# Fitting a minibinder to a Pseudomonas DNA-binding protein

How can one small protein complement a surface where charged side chains, hydroxyl groups and hydrophobic patches lie side by side? Covering a greasy patch is favorable, but a polar group stripped of its water needs a new partner. A site on a Pseudomonas DNA-binding protein poses this problem for a helical minibinder of 94 residues.

Target sequence: MSSTQANFVTHPSKNGRDAHNLSSLMERLTTLISRDLARMDNDADIQSLASLTDDQLLLEVISKSATLRSAMDERQLKKELRRAKAKQEFYEDLKEFGGTVKAKDAAVLLNATRQTVNNHIKNGKLIGIKDGTDYLIPAFQFLETGKVNHLEEILGLMSKCAPITQCSFFMASMVDEGKPYEARISVLRRGPTQQELDYIKRDAKLLLSHTAS

Starting binder: SKPIENLKQKAERLIELYNIIQSSGGKEADEAQEQYNDLSDEVSDILEDELEDDDEEKEERAKADLKALKLAVKVQILLGGDEFIGLIRLQFNI

Structure prediction before any mutation:
Amino acid sequence: MSSTQANFVTHPSKNGRDAHNLSSLMERLTTLISRDLARMDNDADIQSLASLTDDQLLLEVISKSATLRSAMDERQLKKELRRAKAKQEFYEDLKEFGGTVKAKDAAVLLNATRQTVNNHIKNGKLIGIKDGTDYLIPAFQFLETGKVNHLEEILGLMSKCAPITQCSFFMASMVDEGKPYEARISVLRRGPTQQELDYIKRDAKLLLSHTAS
Amino acid sequence: SKPIENLKQKAERLIELYNIIQSSGGKEADEAQEQYNDLSDEVSDILEDELEDDDEEKEERAKADLKALKLAVKVQILLGGDEFIGLIRLQFNI
């Protein structure tokens, strides 16, 4: 019954060796963080930390800990924290548009194999953001009937853009005269007029036109 | 609104500085790069502070522009200015 109670422990690990290693790592992290927090002698700083979201709290504690321990240049540290925060906030922005799915789930949505999904990402036919050995795939690319229409064509016009830039392009509103401002992906999902589609394609084509590749 | 207008002006200045960086060399490009970096940090700081008041008082266009600027600044932080400038030019028609 010990393996069955692993579901009851929906938790970090079902393996005793992994649980021991995790416990040791957690103790080490707790000690480091507790030491750094104890060095804070300003109740206002602690209250400020307590009001943050969990993700912001983690980032801020790491920043203060690094400042207390290392000779790292304050400007370089601020840059690294800003990068970590920007990455986290990017995924929060995606939640407004359905978040991300794994390649397995995208394959189901497309009635295809995981290998086909990976090939589409590599060929620029689908946005996939590399996360370790897997892809995080923006869900806004899918309708109940498959892939959003015109997606592959528009991605082809942005083939030199990074996945995060492609996402930002689709999540940003069209600037169109006299119309409600809608995200480009929302326009594509509802069925664009030919004029709307032409405008989106023009913008996609122009996105990196100011640069040398 | 006044905060959005200020951010748009700062974005236009970032585009000017980017163009100087790309079209010049030596001291002029180095000075423009320093100004670009400082202004970019300032914009990021303003956007971090501006989240609380957006929904109730701003026009639809200003809300769209602010959202697009927030998205684009994350691109700049993660990838750099080339892709950021492209996004901003499209959004503000510059």
């Amino acid at each position: 019954m010990s393996s069955t109670q692993a579901n009851f422990v929906t938790h970090p690990s079902k393996n005793g060796r992994d649980a021991h290693n995790l416990s040791s790592l957690m103790e080490r992290l707790t000690t480091l963080i507790s030491r750094d927090l104890a060095r804070m002698d300003n109740d206002a700083d602690i209250q400020s930390l307590a009001s943050l979201t969990d993700d912001q709290l983690l980032l801020e504690v790491i920043s203060k800990s690094a400042t207390l321990r290392s000779a790292m240049d304050e400007r370089q540290l601020k840059k690294e924290l800003r990068r970590a925060k920007a990455k986290q906030e990017f995924y929060e922005d995606l939640k407004e548009f359905g978040g991300t799915v794994k390649a397995k789930d995208a394959a189901v949505l497309l009635n295809a194999t995981r290998q086909t999904v990976n090939n589409h990402i590599k060929n620029g036919k689908l946005i996939g953001i590399k996360d370790g050995t897997d892809y995080l795939i923006p869900a806004f690319q899918f309708l109940e009937t498959g892939k959003v229409n015109h997606l592959e064509e528009i991605l082809g016009l942005m083939s030199k853009c990074a996945p995060i830039t492609q996402c930002s392009f689709f999540m940003a509103s069209m600037v169109d005269e006299g119309k409600p401002y809608e995200a480009r992906i929302s326009v594509l999902r509802r069925g664009p007029t030919q004029q709307e589609l032409d405008y989106i394609k023009r913008d996609a084509k122009l996105l990196l036109s100011h640069t040398a590749s | 609104s006044k905060p959005i207008e200020n951010l748009k002006q700062k974005a236009e200045r970032l585009i000017e500085l980017y163009n100087i960086i790309q079209s010049s060399g030596g001291k002029e490009a180095d000075e423009a790069q320093e100004q670009y970096n400082d202004l970019s940090d300032e914009v990021s700081d303003i956007l971090e502070d501006e989240l609380e008041d957006d929904d109730e008082e701003k026009e639809e266009r200003a809300k769209a522009d602010l959202k697009a600027l927030k998205l684009a600044v994350k691109v700049q932080i993660l990838l750099g200015g080339d892709e950021f400038i492209g996004l901003i030019r499209l959004q503000f028609n510059i």

All structures and outcomes here are computed, not measured. Each mutant is built on the running best and compared with it, and its swaps carry forward only if it scores higher. Residues belong to the binder unless marked as the target's.

## Mutant 1

What does R61→M + A64→P + K74→Q + R89→Y do? In helix 3, R61 and A64 rest on target Y181, and K74 forms a salt bridge with target D93. In helix 4, R89 grazes target H210.

Result: The set is predicted to be harmful. Q74 hydrogen-bonds to target D93, M61 loses steady contact, P64 shifts to target P180, and Y89 lies against target H210. The lost charge pair or a proline within the helix could be responsible.

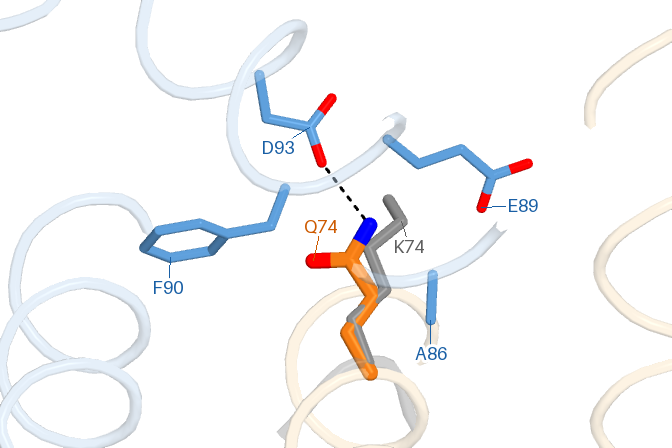
K74→Q near target A86, E89, F90 and D93, with the old binder overlaid on the new pose (old side chain gray, new orange, target blue). These views use one predicted model apiece and draw its polar contacts as dashes; the description keeps to bonds found in a majority of the models.

## Mutant 2

How does A68→V + K74→T fare in helix 3? A68 only brushes target A172, while K74 touches target A86 and E89 and pairs with target D93.

Result: Predicted affinity is essentially unchanged. V68 meets target A172, and T74 sits against target A86 and F90. Binder K70 takes over the salt bridge, which may cover for the missing lysine.

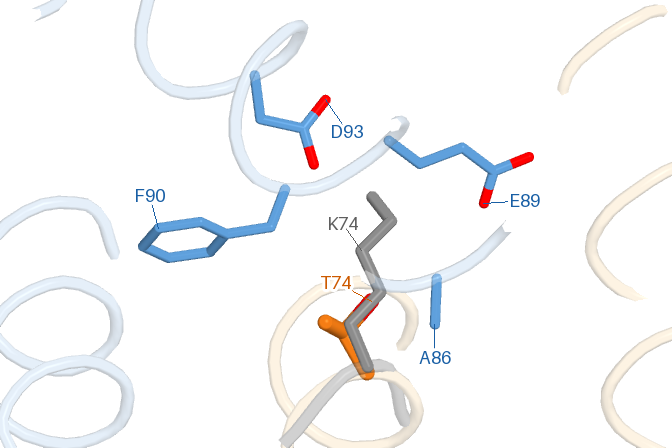
K74→T beside target A86, E89, F90 and D93.

## Mutant 3

What happens with L87→H? This helix 4 leucine nestles among target T165, S168, F169 and L207.

Result: Predicted affinity decreases sharply. Histidine keeps most of those neighbors and hydrogen-bonds to target S168, but binder E83 loses its bond to the backbone of target A162. A polar ring probably suits this largely hydrophobic spot poorly.

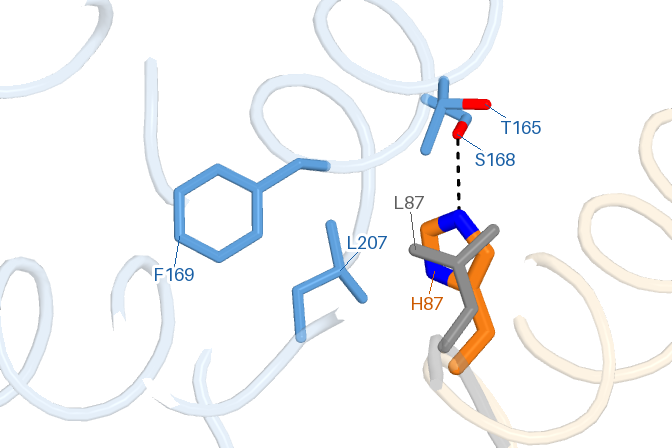
L87→H among target T165, S168, F169 and L207.

## Mutant 4

What is the effect of D38→N? D38, in helix 2, forms a salt bridge with target R75.

Result: The swap is predicted to be harmless, with no gain. Neutral N38 has no lasting target contact, suggesting that this charge pair contributes little.

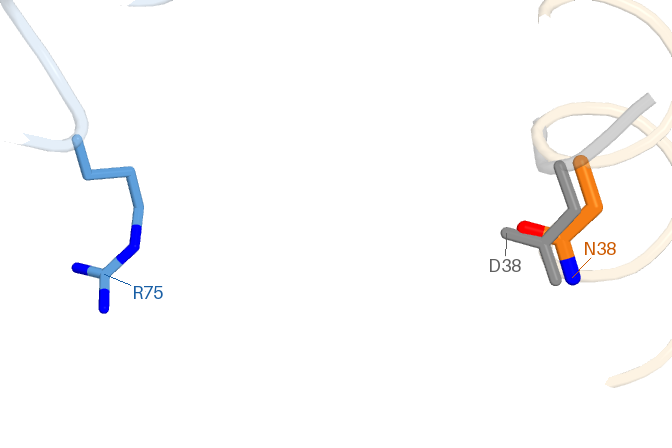
D38→N with target R75.

## Mutant 5

What comes of D41→P + R61→V + L87→Y + R89→S? D41, in helix 2, pairs with target R75 and R82. R61 touches target Y181, L87 sits by target F169 and L207, and R89 skims target H210.

Result: This mutant scores far below the running best. It cannot be placed reliably on the target, so its contacts are unknown. Proline may disrupt helix 2, and tyrosine may crowd the leucine's site.

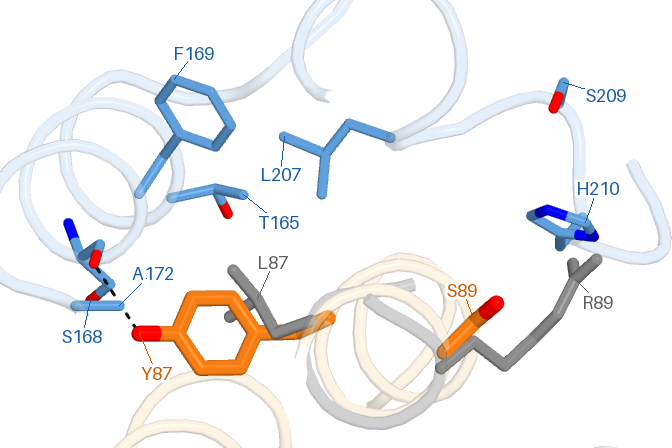
L87→Y + R89→S near target T165, F169, L207 and H210.

## Mutant 6

How does D38→N + D45→E + I77→N + L87→V compare? D38 pairs with target R75, and D45 with target K78 and R82. I77, in helix 3, lies across target R82, R83 and A86, while L87 reaches target F169 and L207.

Result: A weaker binder is expected. N38 and E45 lack stable partners, N77 retains only target R82, and V87 scarcely reaches target L207. Since D38→N alone is neutral, the cost probably comes from the other swaps, perhaps through lost hydrophobic packing.

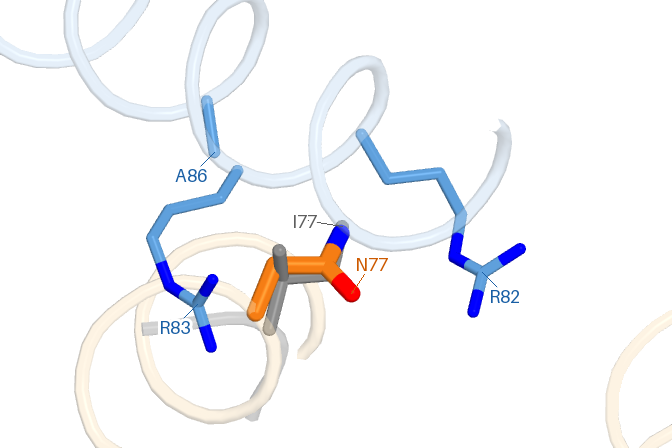
I77→N beside target R82, R83 and A86.

## Mutant 7

What does E60→A change? E60, in helix 3, makes glancing contact with target Y181.

Result: It scores about level with the running best. A60 settles against that tyrosine, while binder L87 loses touch with target S168 and F169. The glutamate's charge appears dispensable.

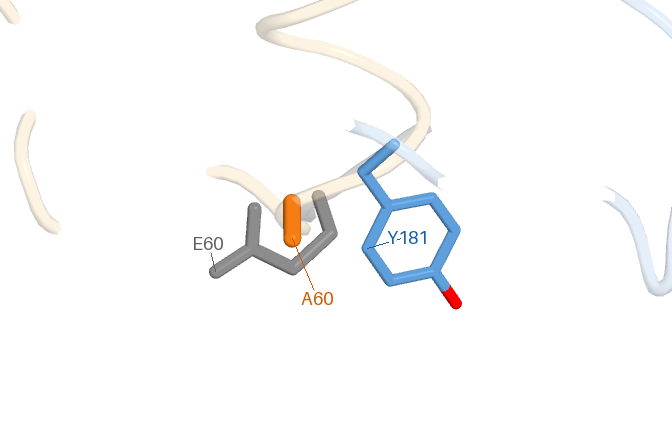
E60→A next to target Y181.

## Mutant 8

What follows from E83→H? From helix 4, E83 hydrogen-bonds to target T165 and the backbone of target A162.

Result: The swap is expected to reduce affinity. H83 touches target C161 and A162 and still bonds to target T165, but the backbone bond is gone. A carboxylate is probably better at accepting both hydrogen bonds at once.

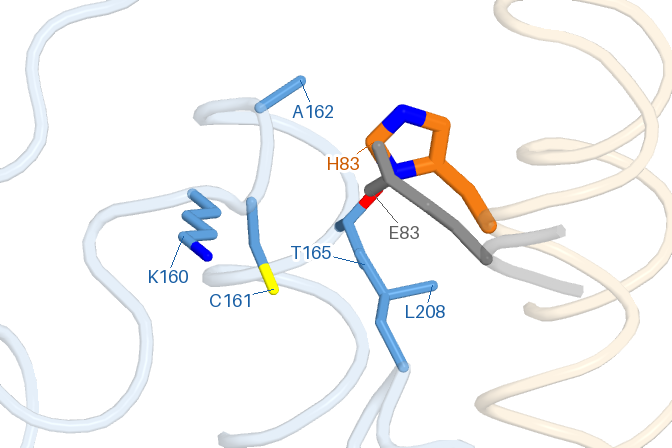
E83→H near target C161, A162 and T165.

## Mutant 9

How does L71→Q + L90→W perform? L71, in helix 3, contacts target D93, M171 and A172. L90, in helix 4, contacts target F169, D203 and L207.

Result: The pair is predicted to be very harmful. Q71 trades its packing for a hydrogen bond to target S168, and W90 moves to target L206, bonding to its backbone. The new bonds seem not to repay the lost hydrophobic contact, though either swap could dominate.

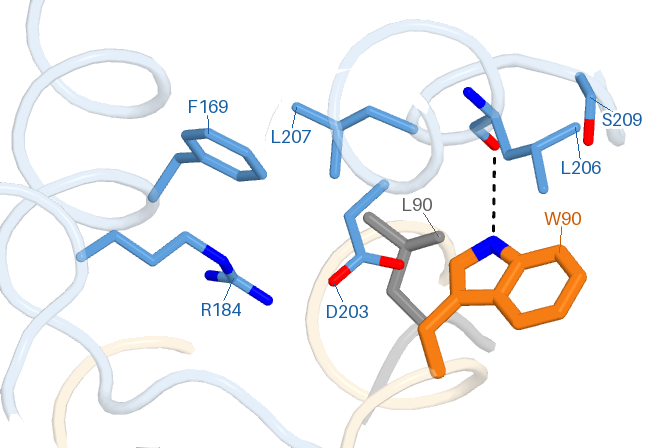
L90→W with target F169, D203, L206 and L207.

## Mutant 10

What about N6→E + A68→P? N6, in helix 1, has no regular target partner, and A68 lightly touches target A172.

Result: Predicted affinity increases, and this becomes the running best. P68 presses against target A172, E6 stays out of contact, and binder D45 and E48 release target R82. Closer packing or the added surface charge may help, but their effects are not separated.

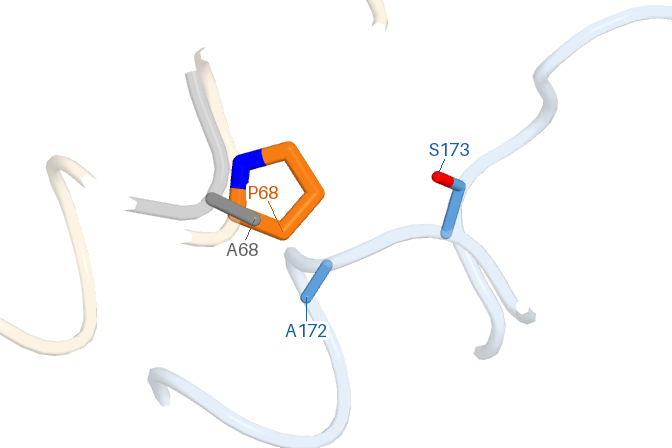
A68→P beside target A172 and S173.

## Mutant 11

Where does E57→D + L71→F land? In helix 3, E57 has no persistent target contact, while L71 meets target D93, M171 and A172.

Result: The pair is predicted to be harmless but no improvement. D57 remains unengaged and F71 keeps the leucine's partners, so there seems to be room for a larger hydrophobic group.

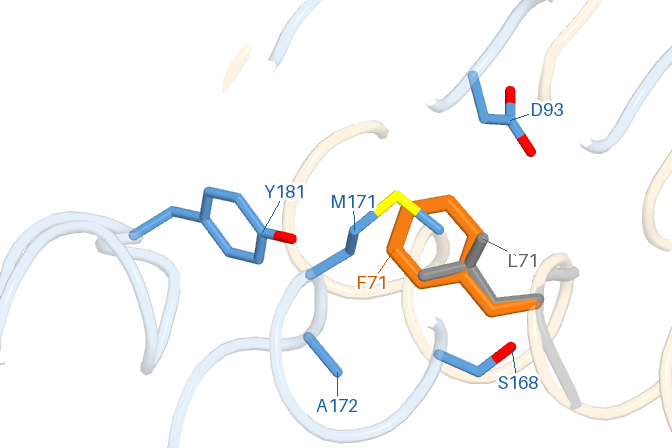
L71→F among target D93, M171 and A172.

## Mutant 12

What does Q76→Y do? Q76 lies in helix 3 without a stable target contact.

Result: A much weaker binder is expected. Y76 does not engage the target either, while target R82 exchanges its salt bridge with binder D41 for bridges with binder D45 and E48. The contacts do not explain so large a drop.

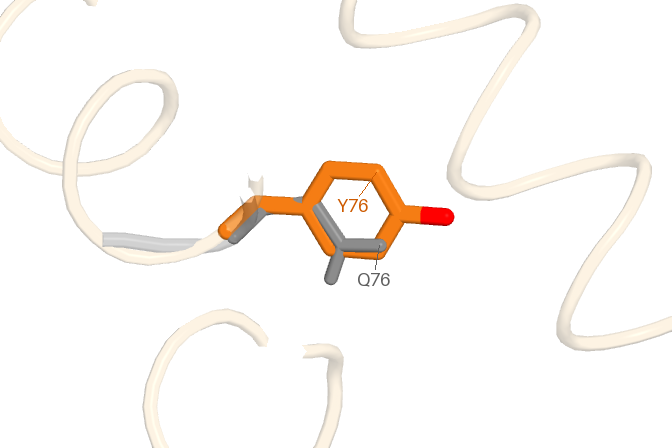
Q76→Y, with no target residue near enough to draw.

## Mutant 13

How does E57→D + R61→K + P68→A + Q91→R fare? E57 is unengaged, R61 now bonds to the backbone of target K179, and P68 rests on target A172. Q91, in helix 4, grazes target S173 and V175.

Result: The set is predicted to be helpful and is carried forward. R91 hydrogen-bonds to target S173 and the backbone of target S173 and M174, despite the like charge of nearby target R184. K61 touches target E177 and Y181, A68 eases off target A172, and D57 stays free. Arginine's long reach and hydrogen-bond donors offer a plausible explanation, although no mutant tests it alone.

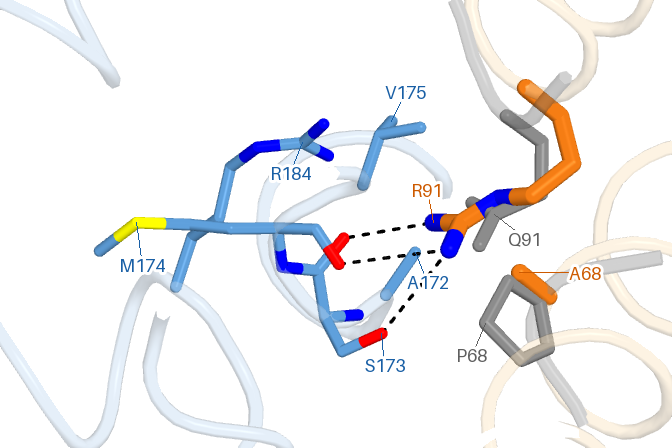
Q91→R + P68→A near target A172, S173, M174, V175 and R184.

## Mutant 14

What happens with A68→H + L79→V + G86→R + R91→D? In helix 3, A68 skims target A172 and L79 touches target A162. In helix 4, G86 brushes target L207 and H210, and R91 bonds to target S173 and M174.

Result: Predicted affinity decreases steeply. Yet D91 pairs with target R184, V79 adds target I164, H68 bonds to the backbone of target S173, and R86 to that of target L207 and L208. Losing R91's bonds, or putting bulk where small residues sat, may outweigh these gains.

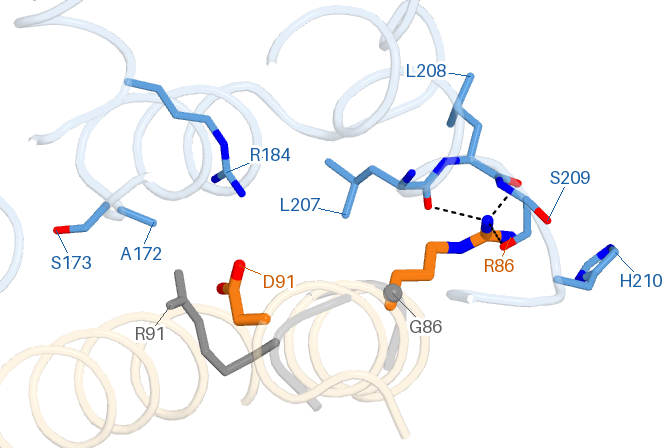
R91→D + G86→R with target S173, R184, L207, L208 and H210.

## Mutant 15

What comes of L71→N + L78→M + L79→V + R91→E? L71 lies by target M171 and A172, L78 by target A86, K87 and I164, and L79 by target A162. L78 also shares a backbone hydrogen bond with target R83, and R91 bonds to target S173 and M174.

Result: It scores below the running best. M78 adds target F90 but drops the bond to target R83, and V79 adds target I164. N71 and E91 largely disengage, which may account for the decline.

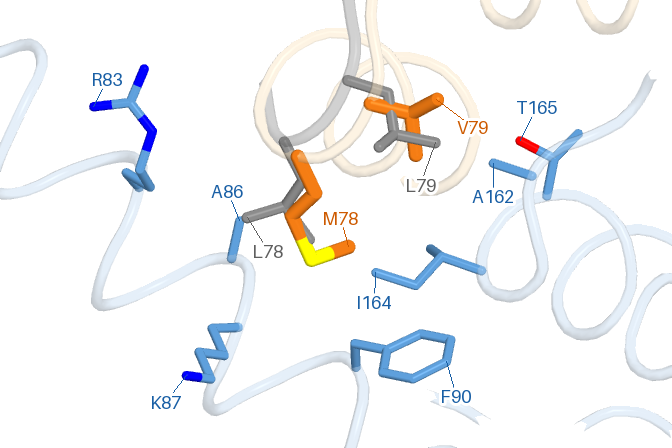
L78→M + L79→V beside target A86, K87, F90, A162 and I164.

## Mutant 16

What is the effect of L47→D? L47 sits in the loop after helix 2, with no lasting target contact.

Result: The swap is expected to enhance affinity and joins the running best. D47 has no target partner either. Elsewhere, N37 meets target R82, D45 switches from target R82 to target K85, and L71 gains target S168. Aspartate may suit the loop better, but no direct contact explains the gain.

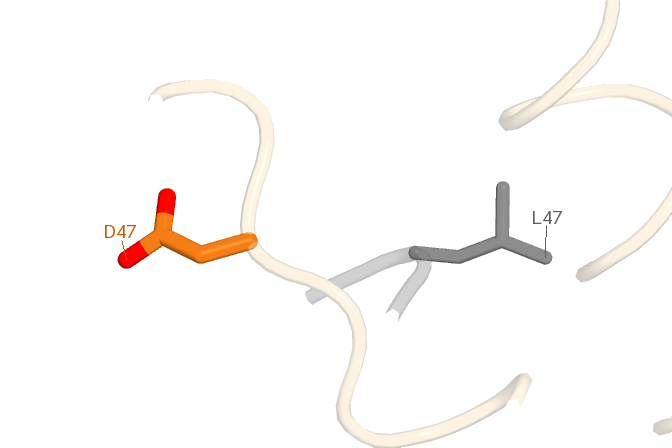
L47→D, with the old binder overlaid on the new pose and no target residue within drawing range.

## Mutant 17

How does N37→E + D45→E + K61→R + L71→M compare? N37 touches target R82, D45 pairs with target K85, K61 rests on target Y181, and L71 meets target S168, M171 and A172.

Result: Predicted affinity holds about steady, and the swaps are not kept. E37 pairs with target R75 and R82, and R61 with target D176, while E45 loses its partner. M71 lies among target F90, D93, S168 and M171, apparently an adequate hydrophobic substitute.

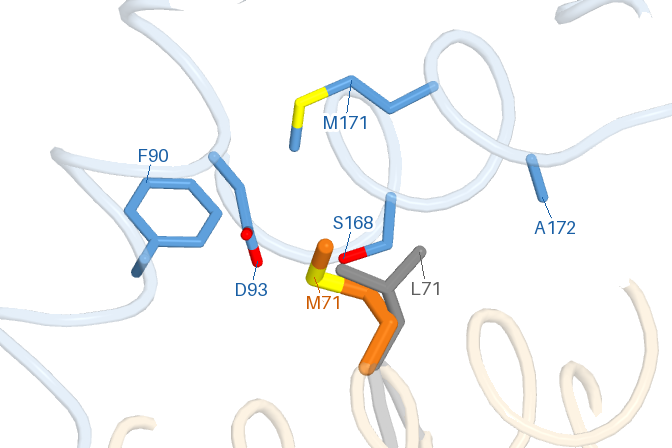
L71→M among target F90, D93, S168, M171 and A172.

## Which design comes out best?

Mutant 16 is the overall best and scores far above the start, with a confidently predicted interface. It carries N6→E + L47→D + E57→D + R61→K + Q91→R, with position 68 back at alanine.

Final binder: SKPIEELKQKAERLIELYNIIQSSGGKEADEAQEQYNDLSDEVSDIDEDELEDDDEDKEEKAKADLKALKLAVKVQILLGGDEFIGLIRLRFNI

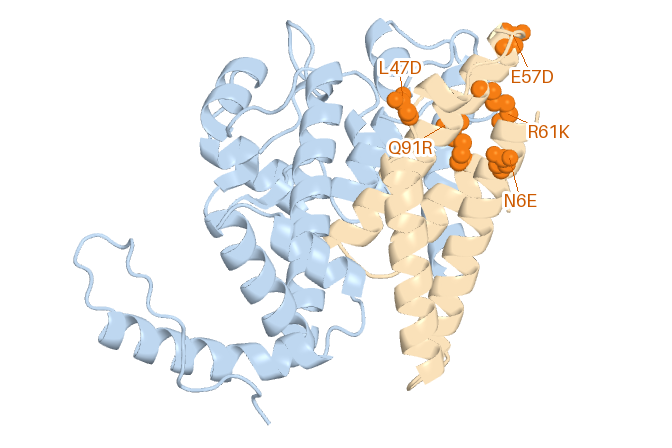
The final complex, with the target pale blue, the binder pale orange and side chains that differ from the start as orange spheres.

## What does this target want from a binder?

The predictions favor a hydrophobic face on helices 3 and 4. I77, L78 and L79 cover the region around target A86 and I164, while L87 and L90 cover that around target F169 and L207. Leucine is preferred at 87, where every replacement appears in a lower-scoring mutant, though only histidine is tested alone. Position 71 accepts leucine, phenylalanine or methionine, whereas mutants with an amide there score lower.

Around that face, the predictions favor glutamate at 83 for hydrogen bonds to target A162 and T165, and probably arginine at 91 for target S173. D41, D45, K67 and K74 supply complementary charges, but individual salt bridges can be expendable, and adding more need not raise predicted affinity.

The predictions argue against histidine at 83 or 87, tyrosine at 76 and, less certainly, an acid at 91 or trading hydrophobic packing for hydrogen bonds. They also favor aspartate at loop position 47, so even residues that do not touch the target deserve attention.